The site posed an awkward chemical problem: a small hydrophobic patch of proline, valine and alanine lay between loops rich in aspartate. A binder had to cover the greasy part while accommodating carboxylates that are costly to strip of water. The target was a bacterial protein annotated as the palmitoyl-protein thioesterase ABHD10.

Its sequence was: MASFFFYVHHLMSITLNEIMNHQGEKLDYTLHEAEKETNKLLVIGHGVTGNKDRPLIVALANAVAEKGIHALRFSFSGNGASEGKFTDCCISKEIEDLGCILDALDGFEITYAGHSMGGAVGVLKTANDPRIKRLISLAGMVHTQAFAEREFGNENPDEGVMWENQDCPLSSIYMNDMAEINTVTPQASQVQVPWLLIHGVEDDVVPLKDSQDVLTHASNPVELFKIEGADHVFDGSATKIMCQKAADWLNS

Our starting point was a 63-residue helical minibinder: MKKITKAEVYKHMARFAGLTAEQTLELFEVQGVDIENMTEEDFKKWLRSQGFSEKSIKEELSK

Here is the predicted structure of the unmutated complex.
Amino acid sequence: MASFFFYVHHLMSITLNEIMNHQGEKLDYTLHEAEKETNKLLVIGHGVTGNKDRPLIVALANAVAEKGIHALRFSFSGNGASEGKFTDCCISKEIEDLGCILDALDGFEITYAGHSMGGAVGVLKTANDPRIKRLISLAGMVHTQAFAEREFGNENPDEGVMWENQDCPLSSIYMNDMAEINTVTPQASQVQVPWLLIHGVEDDVVPLKDSQDVLTHASNPVELFKIEGADHVFDGSATKIMCQKAADWLNS
Amino acid sequence: MKKITKAEVYKHMARFAGLTAEQTLELFEVQGVDIENMTEEDFKKWLRSQGFSEKSIKEELSK
């Protein structure tokens, strides 16, 4: 059994440096290494008011790593332990943050999975960045202006807060960007990679219709996987169903 | 103020969030959550901060 010590000493692990965005803001991340040799890596982005440590994101990262694909969960600038101000957060800035994450991952075969607003980021980025080889949308936001009006239209930008959360001030930067983008359906037609949409039927934050509209605009194969009884965050039994579907799809 | 045990938290997290006890503990450590002195109301507040709905929290904690 002496060979076990020699074998352990020859194991190599992935080491990543600090990742900074173009504003010099550090992007916080956690890497989940697969137990086997692979160049496949899942990058996981969170939704508005979220961070890399939301339970569904942690569950997905662990499940994917357990199935032989590396997973990197990160927080966009201004969120969680990432540097930057929350009031500078918008989809357009998060697209650039994701680009900086991808710059640090040269040599990997990248899939991106985005939850909610992070899903809109994923569509917009994948439409014109060939480094993303597969796309997953988790309760993905598609109609950005409609979302912002529905959820925050009664708040005064630069004075109010998101969902009564004093840590999440609503900015005119955010509201203007959501309105200018309006919807990501034009870019959905430009996504040329395999694409999985996972959506809860009972989602009352981003309605299932957003994912259904993607199907009518996508030019390449898209799979919509609906989870009966699931809400926006895939709580309860839906978490395992979502994770299993994503991991199986990534290994198919 | 109703106390909640670590074992109860781990059962809820396994059922509600799909995390093992080890993953839950690691998550609480990186977030600075004090599981040793947690009340049920503290756990509800934490769950809300993680994006879980009031309906889902109420249903889970009634078990």
């Amino acid at each position: 059994m002496a060979s076990f010590f020699f074998y352990v000493h020859h194991l190599m692990s992935i080491t990543l440096n600090e990742i900074m965005n173009h504003q010099g803001e550090k992007l916080d991340y956690t890497l989940h290494e697969a137990e086997k040799e692979t160049n496949k890596l899942l990058v996981i982005g969170h939704g508005v008011t979220g961070n890399k440590d939301r339970p569904l994101i942690v569950a997905l990262a662990n499940a994917v790593a357990e199935k032989g694909i590396h997973a990197l969960r990160f927080s966009f600038s201004g969120n969680g332990a990432s540097e930057g101000k929350f009031t500078d957060c918008c989809i357009s800035k998060e697209i650039e943050d994701l680009g900086c994450i991808l710059d640090a991952l040269d040599g990997f075969e990248i899939t991106y999975a985005g939850h909610s607003m992070g899903g809109a980021v994923g569509v917009l980025k994948t439409a014109n960045d060939p480094r993303i080889k597969r796309l997953i949308s988790l309760a993905g936001m598609v109609h950005t202006q409609a979302f912002a009006e529905r959820e925050f239209g009664n708040e005064n930008p630069d004075e109010g807060v998101m969902w009564e959360n004093q840590d999440c001030p609503l900015s005119s930067i955010y509201m203007n960007d959501m309105a200018e983008i309006n919807t990501v359906t034009p870019q959905a037609s430009q996504v040329q990679v395999p694409w999985l949409l996972i959506h809860g039927v009972e989602d009352d934050v981003v309605p299932l219709k957003d994912s259904q509209d993607v199907l009518t605009h996508a030019s390449n194969p898209v799979e919509l996987f609906k989870i009966e009884g699931a809400d926006h965050v895939f709580d309860g039994s839906a978490t395992k169903i979502m994770c299993q579907k994503a991991a199986d799809w990534l290994n198919s | 103020m109703k106390k909640i045990t670590k074992a109860e938290v781990y059962k809820h997290m396994a059922r509600f969030a799909g995390l093992t006890a080890e993953q839950t503990l690691e998550l609480f450590e990186v977030q600075g959550v004090d599981i040793e002195n947690m009340t049920e109301e503290d756990f509800k507040k934490w769950l809300r901060s993680q994006g879980f709905s009031e309906k889902s929290i109420k249903e889970e904690l009634s078990k």

All structures and effects came from computation, and none from experiment. Each candidate carried mutations in the binder and was compared with the parent sequence, meaning the best design up to that point.

We began with p.Val30Ala in helix 2, where the valine grazed target Asp53. With alanine present, the binder's hold was predicted to loosen. Alanine still grazed Asp53, and binder Ser49 gained a backbone hydrogen bond to target Arg54, so the contacts did not explain the decline.

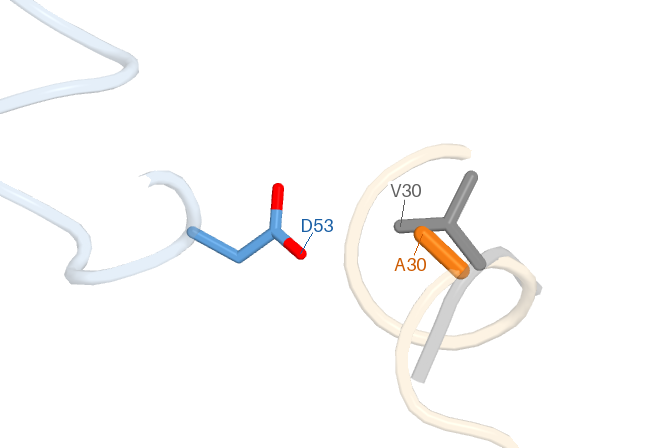
Here is p.Val30Ala beside target Asp53, with the old side chain gray, the new one orange and target residues blue. These views use one predicted model apiece and draw its polar contacts as dashes; the discussion ignores those that don't recur across predictions.

Next came p.Ala14Glu, p.Phe16His and p.Gln23His. Ala14 brushed target Lys240, Phe16 lay against target Asp235 with a backbone hydrogen bond to Gly236, and Gln23 rested on target Asn62. The modelled verdict was much worse binding. No reliable complex emerged, and no single mutation could be blamed.

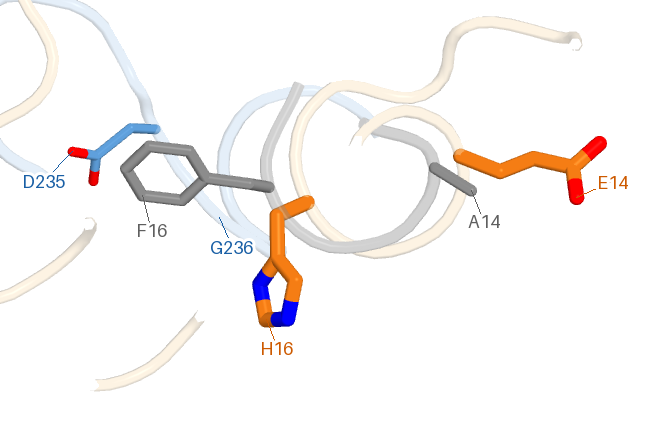
The view shows p.Phe16His and p.Ala14Glu with target Asp235 and Gly236.

The mutation p.Ala21Pro replaced a helix 2 residue with no lasting target contact. Its predicted effect on binding was severely detrimental. The binder's placement became uncertain, perhaps because proline disturbed the local backbone.

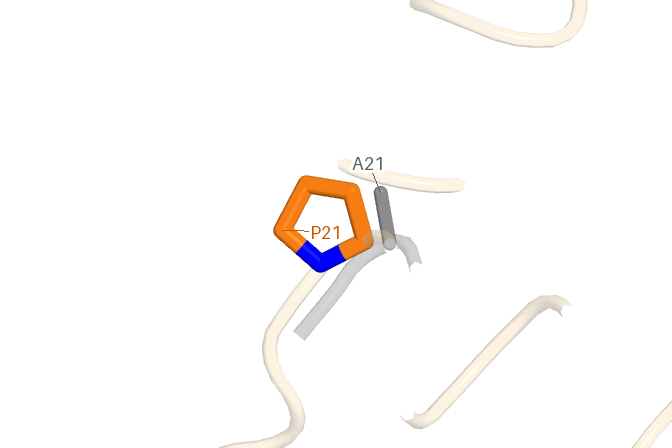
This is p.Ala21Pro, with no target residue close enough to draw.

Another candidate combined p.Leu19Phe, p.Leu27Met and p.Ser56Thr. The loop residue Leu19 covered target Val58 and Ala59, Leu27 leaned on target Asp53, and Ser56 hydrogen-bonded to target Asp235. With these made, recognition was expected to deteriorate sharply. No dependable arrangement appeared, possibly because the new shapes crowded the interface.

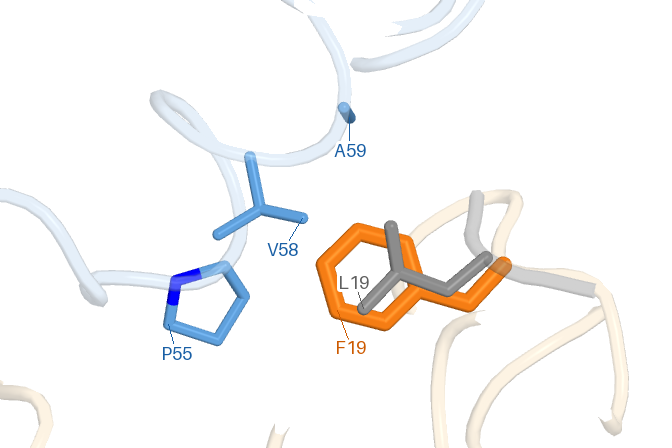
Laid onto the parent's pose, p.Leu19Phe appears with target Pro55, Val58 and Ala59.

In helix 4, p.Glu59Lys reversed a charge that had no steady partner on the target. Binding-wise, the variant was predicted to be improved, and it became the parent sequence. Lysine found no partner either, though removing negative charge may have eased the approach to an acidic site.

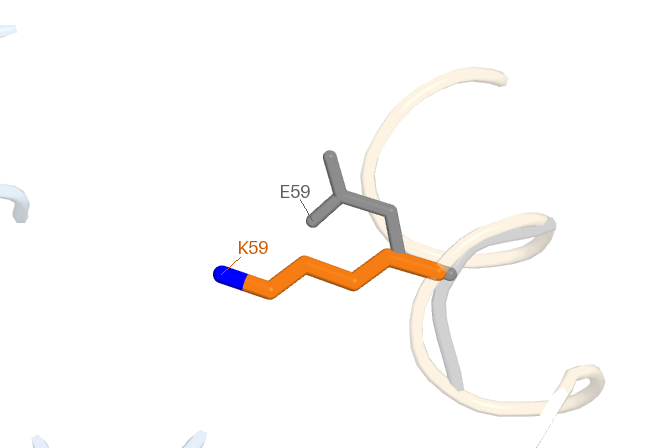
This is p.Glu59Lys, with no target residue within drawing range.

Then came p.Arg15Tyr, p.Phe52Leu and p.Ser56Asp. Arg15 skimmed target Gly236 and Ser237, Phe52 sat on target Pro55, Val233 and Asp235, and Ser56 hydrogen-bonded to target Asp231 and Asp235. With all three present, the predicted hold loosened greatly. The complex was poorly defined. An aspartate facing target carboxylates was a plausible culprit, though it was never tested alone.

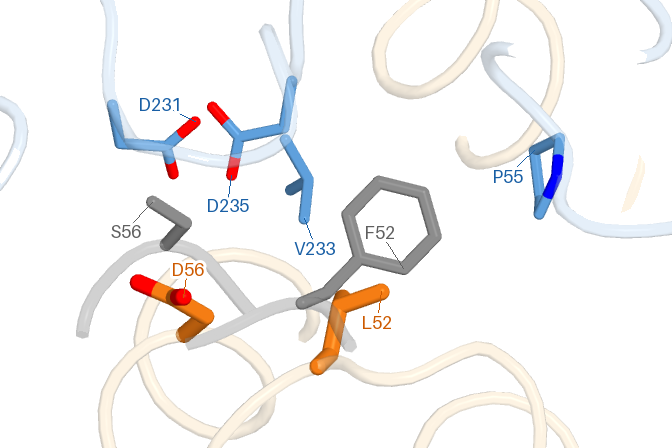
Target Pro55, Asp231, Val233 and Asp235 accompany p.Phe52Leu and p.Ser56Asp.

We saw p.Gln23His on its own, where the glutamine of helix 2 lay against target Asn62 and hydrogen-bonded to it. It made the binder bind far worse in the model. Histidine kept both interactions, so the contacts offered no explanation.

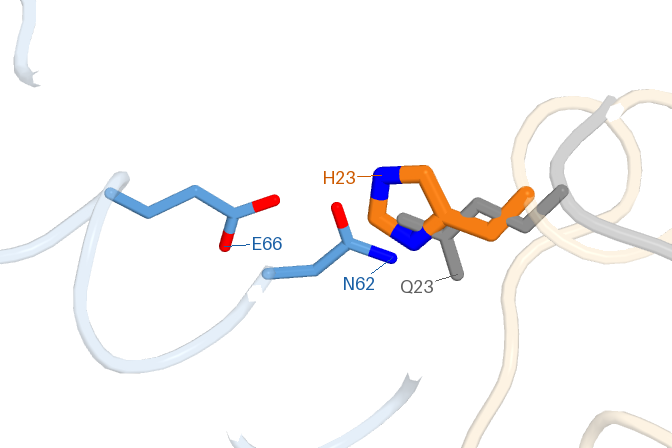
The view shows p.Gln23His with target Asn62 and Glu66.

In helix 1, p.Phe16Tyr added a hydroxyl to the ring lying against target Asp235, at the residue whose backbone bonded to target Gly236. The computed effect on binding was strongly detrimental. No trustworthy pose remained, suggesting little room here for a longer, more polar ring.

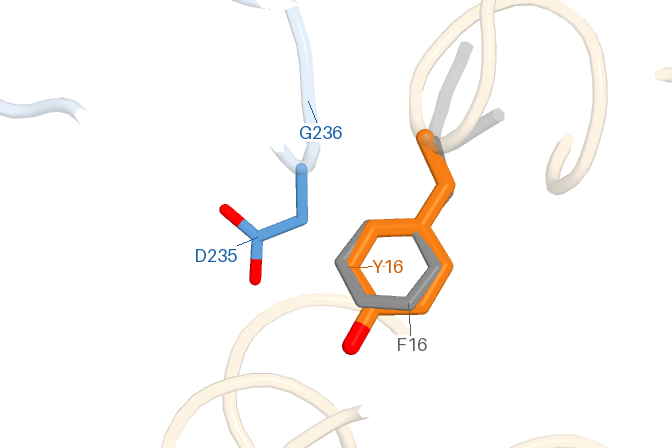
Here is p.Phe16Tyr with target Asp235 and Gly236.

The following candidate carried p.Arg15Asn, p.Ala17Leu and p.Val30Ala. All replaced glancing contacts: Arg15 with target Gly236 and Ser237, Ala17 with target Pro55, Ala59 and Thr239, and Val30 with target Asp53. Recognition was predicted to deteriorate badly. The model could not place the binder with confidence, and leucine may have been too large for its loop position.

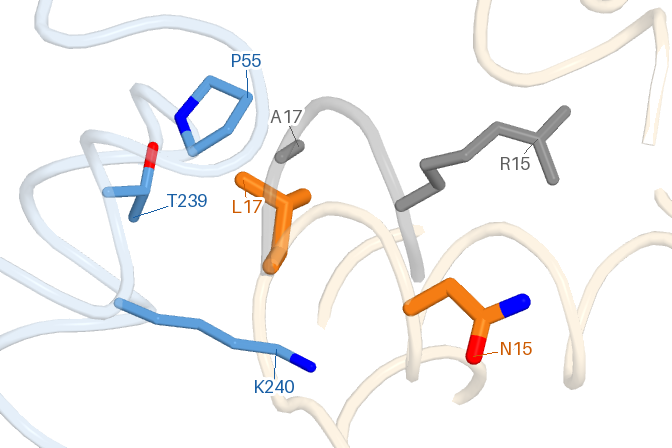
Target Pro55, Thr239 and Lys240 are drawn with p.Ala17Leu and p.Arg15Asn.

The pair p.Gln23Glu and p.Leu27Val altered helix 2 where it met target Asn62 and Asp53, respectively. For binding, this variant was computed to be heavily impaired. Glu23 kept the Asn62 contacts, while Val27 moved to target Val58 and binder Leu19 lost its contact there. Even a new salt bridge from binder Glu26 to target Arg73 did not compensate. Added negative charge near target Glu66 may have contributed.

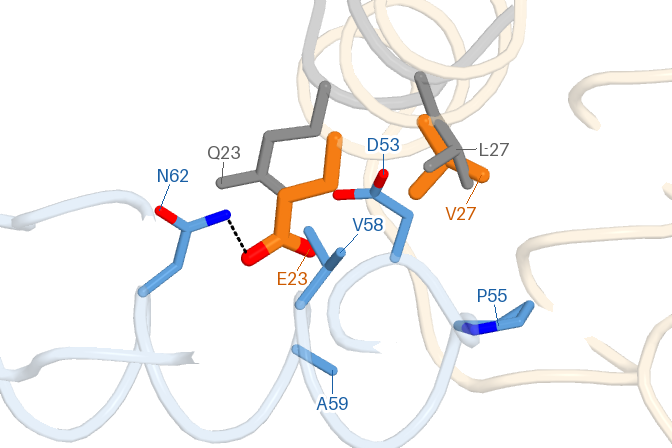
The view shows p.Gln23Glu and p.Leu27Val with target Asp53, Pro55, Val58, Ala59 and Asn62.

A single mutation, p.Arg15Tyr, replaced the helix 1 arginine that skimmed target Gly236 and Ser237. With tyrosine present, the hold was expected to loosen markedly. Tyr15 settled against Gly236 with a backbone hydrogen bond, but binder Phe16 came off target Asp235, and binder Leu19 off target Pro55 and Val58. Losing a positive charge near the acidic loop may also have mattered.

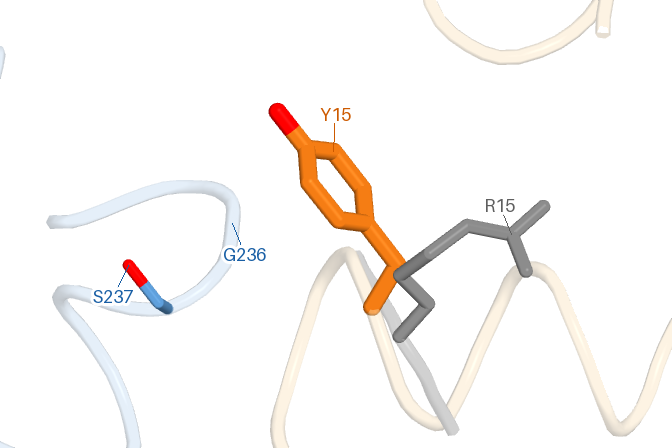
Here is p.Arg15Tyr with target Gly236 and Ser237.

We then had p.Phe16Leu with p.Phe52Tyr. Phe16 met target Asp235 and Gly236, while Phe52, in a loop, covered target Pro55, Val233 and Asp235. Together they made the binder bind better in the prediction, giving a new parent sequence. Leu16 left Asp235, kept the backbone bond to Gly236 and added one to target Thr239, while Tyr52 preserved its ring's contacts. Binder Met13 and Leu27 reached target Pro55, although Leu19 slipped off Pro55 and Val58. The helices may have seated better, but neither mutation could be credited alone.

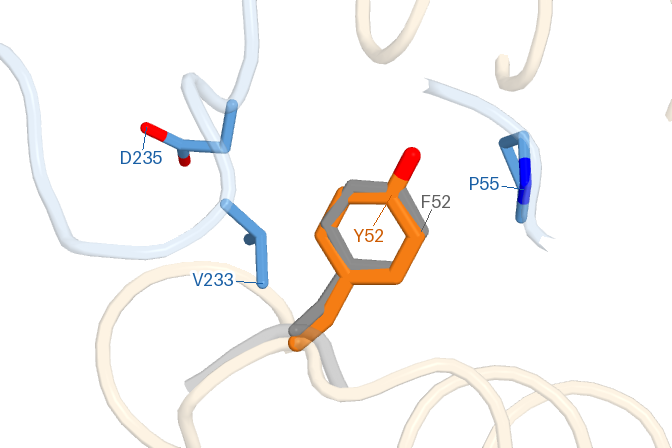
Target Pro55, Val233 and Asp235 are shown with p.Phe52Tyr.

Next were p.Arg15His, p.Gln50Tyr and p.Tyr52Ser. Arg15 brushed target Gly236 and Ser237, Gln50 lay on target Pro55 with a backbone hydrogen bond to Arg54, and Tyr52 spanned target Pro55, Val233 and Asp235. The predicted effect on binding was very unfavorable. No convincing complex formed, and replacing the ring at 52 with serine plausibly left the hydrophobic patch uncovered.

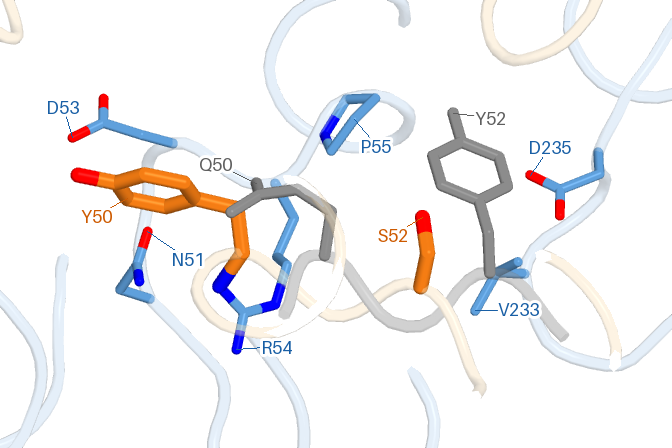
The view shows p.Gln50Tyr and p.Tyr52Ser with target Arg54, Pro55, Val233 and Asp235.

Another candidate paired p.Gln23Asn with p.Ser53Glu. Gln23 rested on target Asn62, and the binder's loop residue Ser53 just reached target Asp231. With both made, recognition was expected to deteriorate. The shorter Asn23 only grazed Asn62, Glu53 sat near target Asp204 and Asp231, and binder Ser56 lost its bond to Asp231. Poorer reach and charge repulsion were both likely costs.

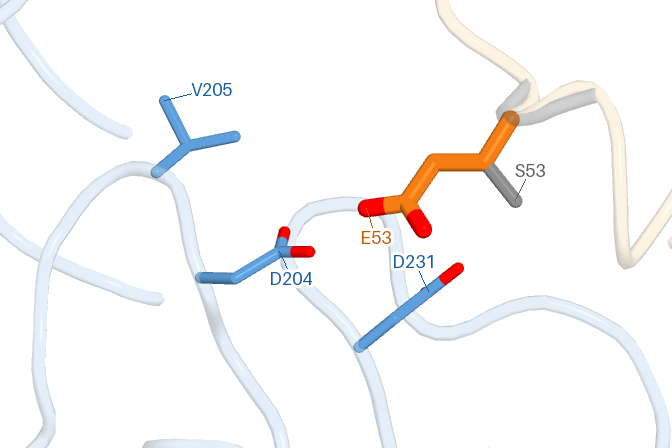
Here is p.Ser53Glu with target Asp204, Val205 and Asp231.

Then came p.Gln31Arg, p.Trp46Leu and p.Gln50Gly. Gln31 lay against target Asp53 and hydrogen-bonded to its backbone, Trp46 brushed target Pro55, and Gln50 engaged target Arg54 and Pro55. In binding terms, the variant was predicted to be impaired. Arg31 formed no salt bridge, Leu46 lost contact, and Gly50 merely skimmed its partners. Cover over this part of the target had apparently thinned.

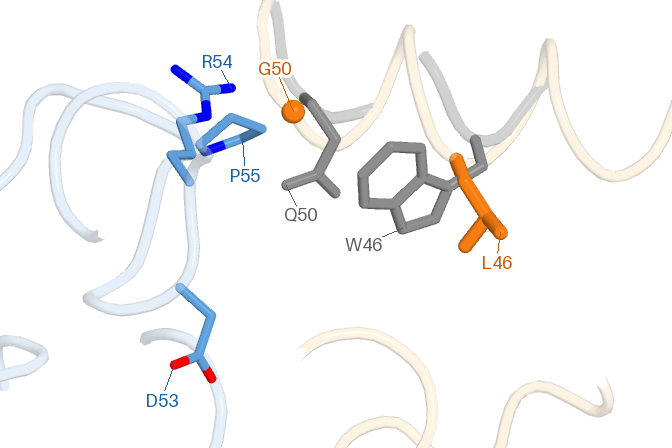
Target Asp53, Arg54 and Pro55 are drawn with p.Gln50Gly and p.Trp46Leu.

A further set comprised p.Met13Ile, p.Val30Arg and p.Gln50Ile. Met13 and Gln50 both pressed on target Pro55, Gln50 also bonded through its backbone to target Arg54, and Val30 grazed target Asp53. With these present, the computed hold loosened drastically. The pose was unresolved, perhaps because branched isoleucines fitted around the proline less well than flexible chains.

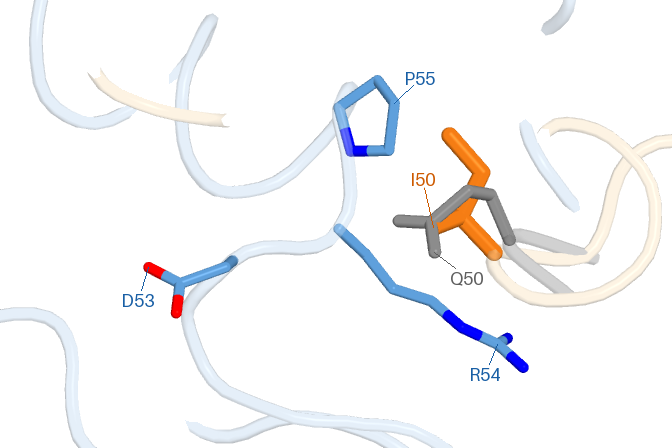
Laid onto the parent's pose, p.Gln50Ile appears with target Asp53, Arg54 and Pro55.

In helix 2 we saw p.Gln23Met, p.Glu29Ala and p.Val30Ala. Gln23 rested on target Asn62, Glu29 had no stable contact, and Val30 grazed target Asp53. The trio made the binder bind better in the model and was carried forward. Met23 stayed on Asn62, binder Leu19 regained target Pro55, and binder Leu27 reached target Val58, though Leu16 lost its bond to target Thr239. Since p.Val30Ala alone had been unfavorable, the gain probably involved the neutral, flexible methionine or the removal of another negative charge.

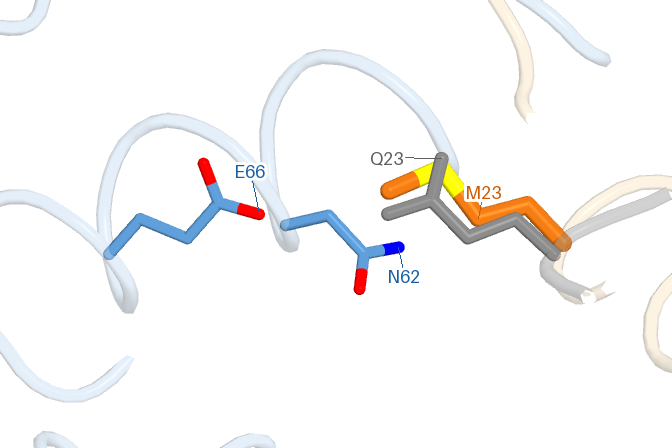
The view shows p.Gln23Met with target Asn62 and Glu66.

The mutation p.Leu27Tyr replaced the helix 2 leucine that now touched target Asp53, Pro55 and Val58. Its predicted effect on binding was deeply detrimental. No credible pose survived, suggesting that the ring did not fit a space shaped for leucine.

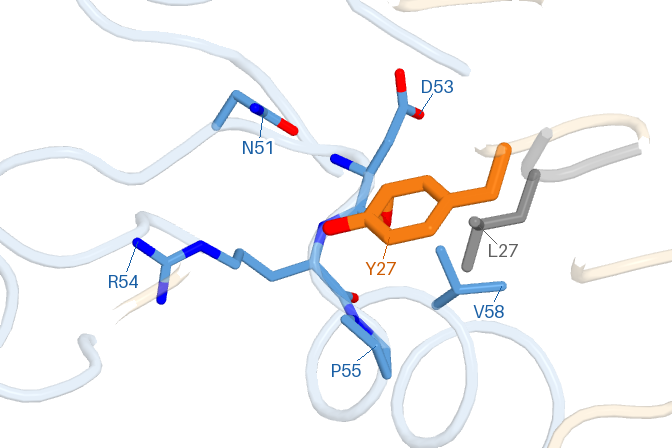
Here is p.Leu27Tyr with target Asn51, Asp53, Arg54, Pro55 and Val58.

The best design therefore carried p.Phe16Leu, p.Gln23Met, p.Glu29Ala, p.Val30Ala, p.Phe52Tyr and p.Glu59Lys. It was predicted to bind far better than the starting design, with a confidently modelled interface.

Its sequence was: MKKITKAEVYKHMARLAGLTAEMTLELFAAQGVDIENMTEEDFKKWLRSQGYSEKSIKKELSK

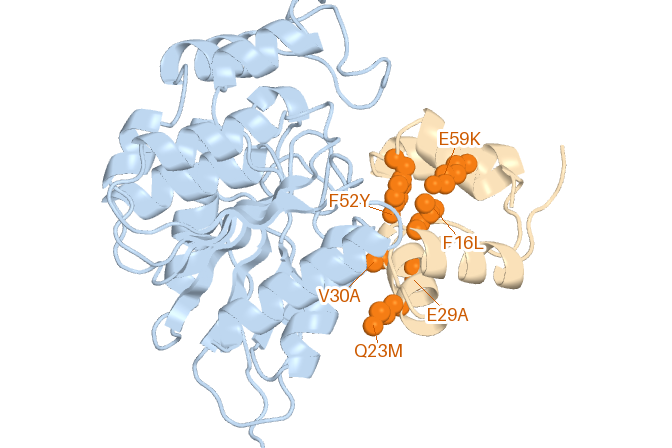
The whole final complex has the target pale blue, the binder pale orange and side chains that differ from the start as orange spheres.

So what did this target want? The predictions favored close cover of target Pro55 and its hydrophobic neighbors by binder Met13, Leu19, Leu27, Gln50 and an aromatic ring at 52. They favored leucine at binder position 16, with its backbone bonded to target Gly236, and a long, neutral methionine at 23 against target Asn62, although both arrived alongside other mutations. The polar anchors were binder Gln31 to the backbone of target Asp53, the backbones of binder Ser49 and Gln50 to target Arg54, and the small hydroxyl of binder Ser56 to target Asp231 and Asp235.

The predictions also favored keeping binder Arg15 and shedding negative charge, even without a direct contact, as at binder position 59. They argued against tyrosine at binder positions 15, 16 and 27, histidine at 23 and proline at 21. Less certainly, because these came in combinations, they argued against acids at binder positions 23, 53 and 56, which faced a surface already rich in carboxylates.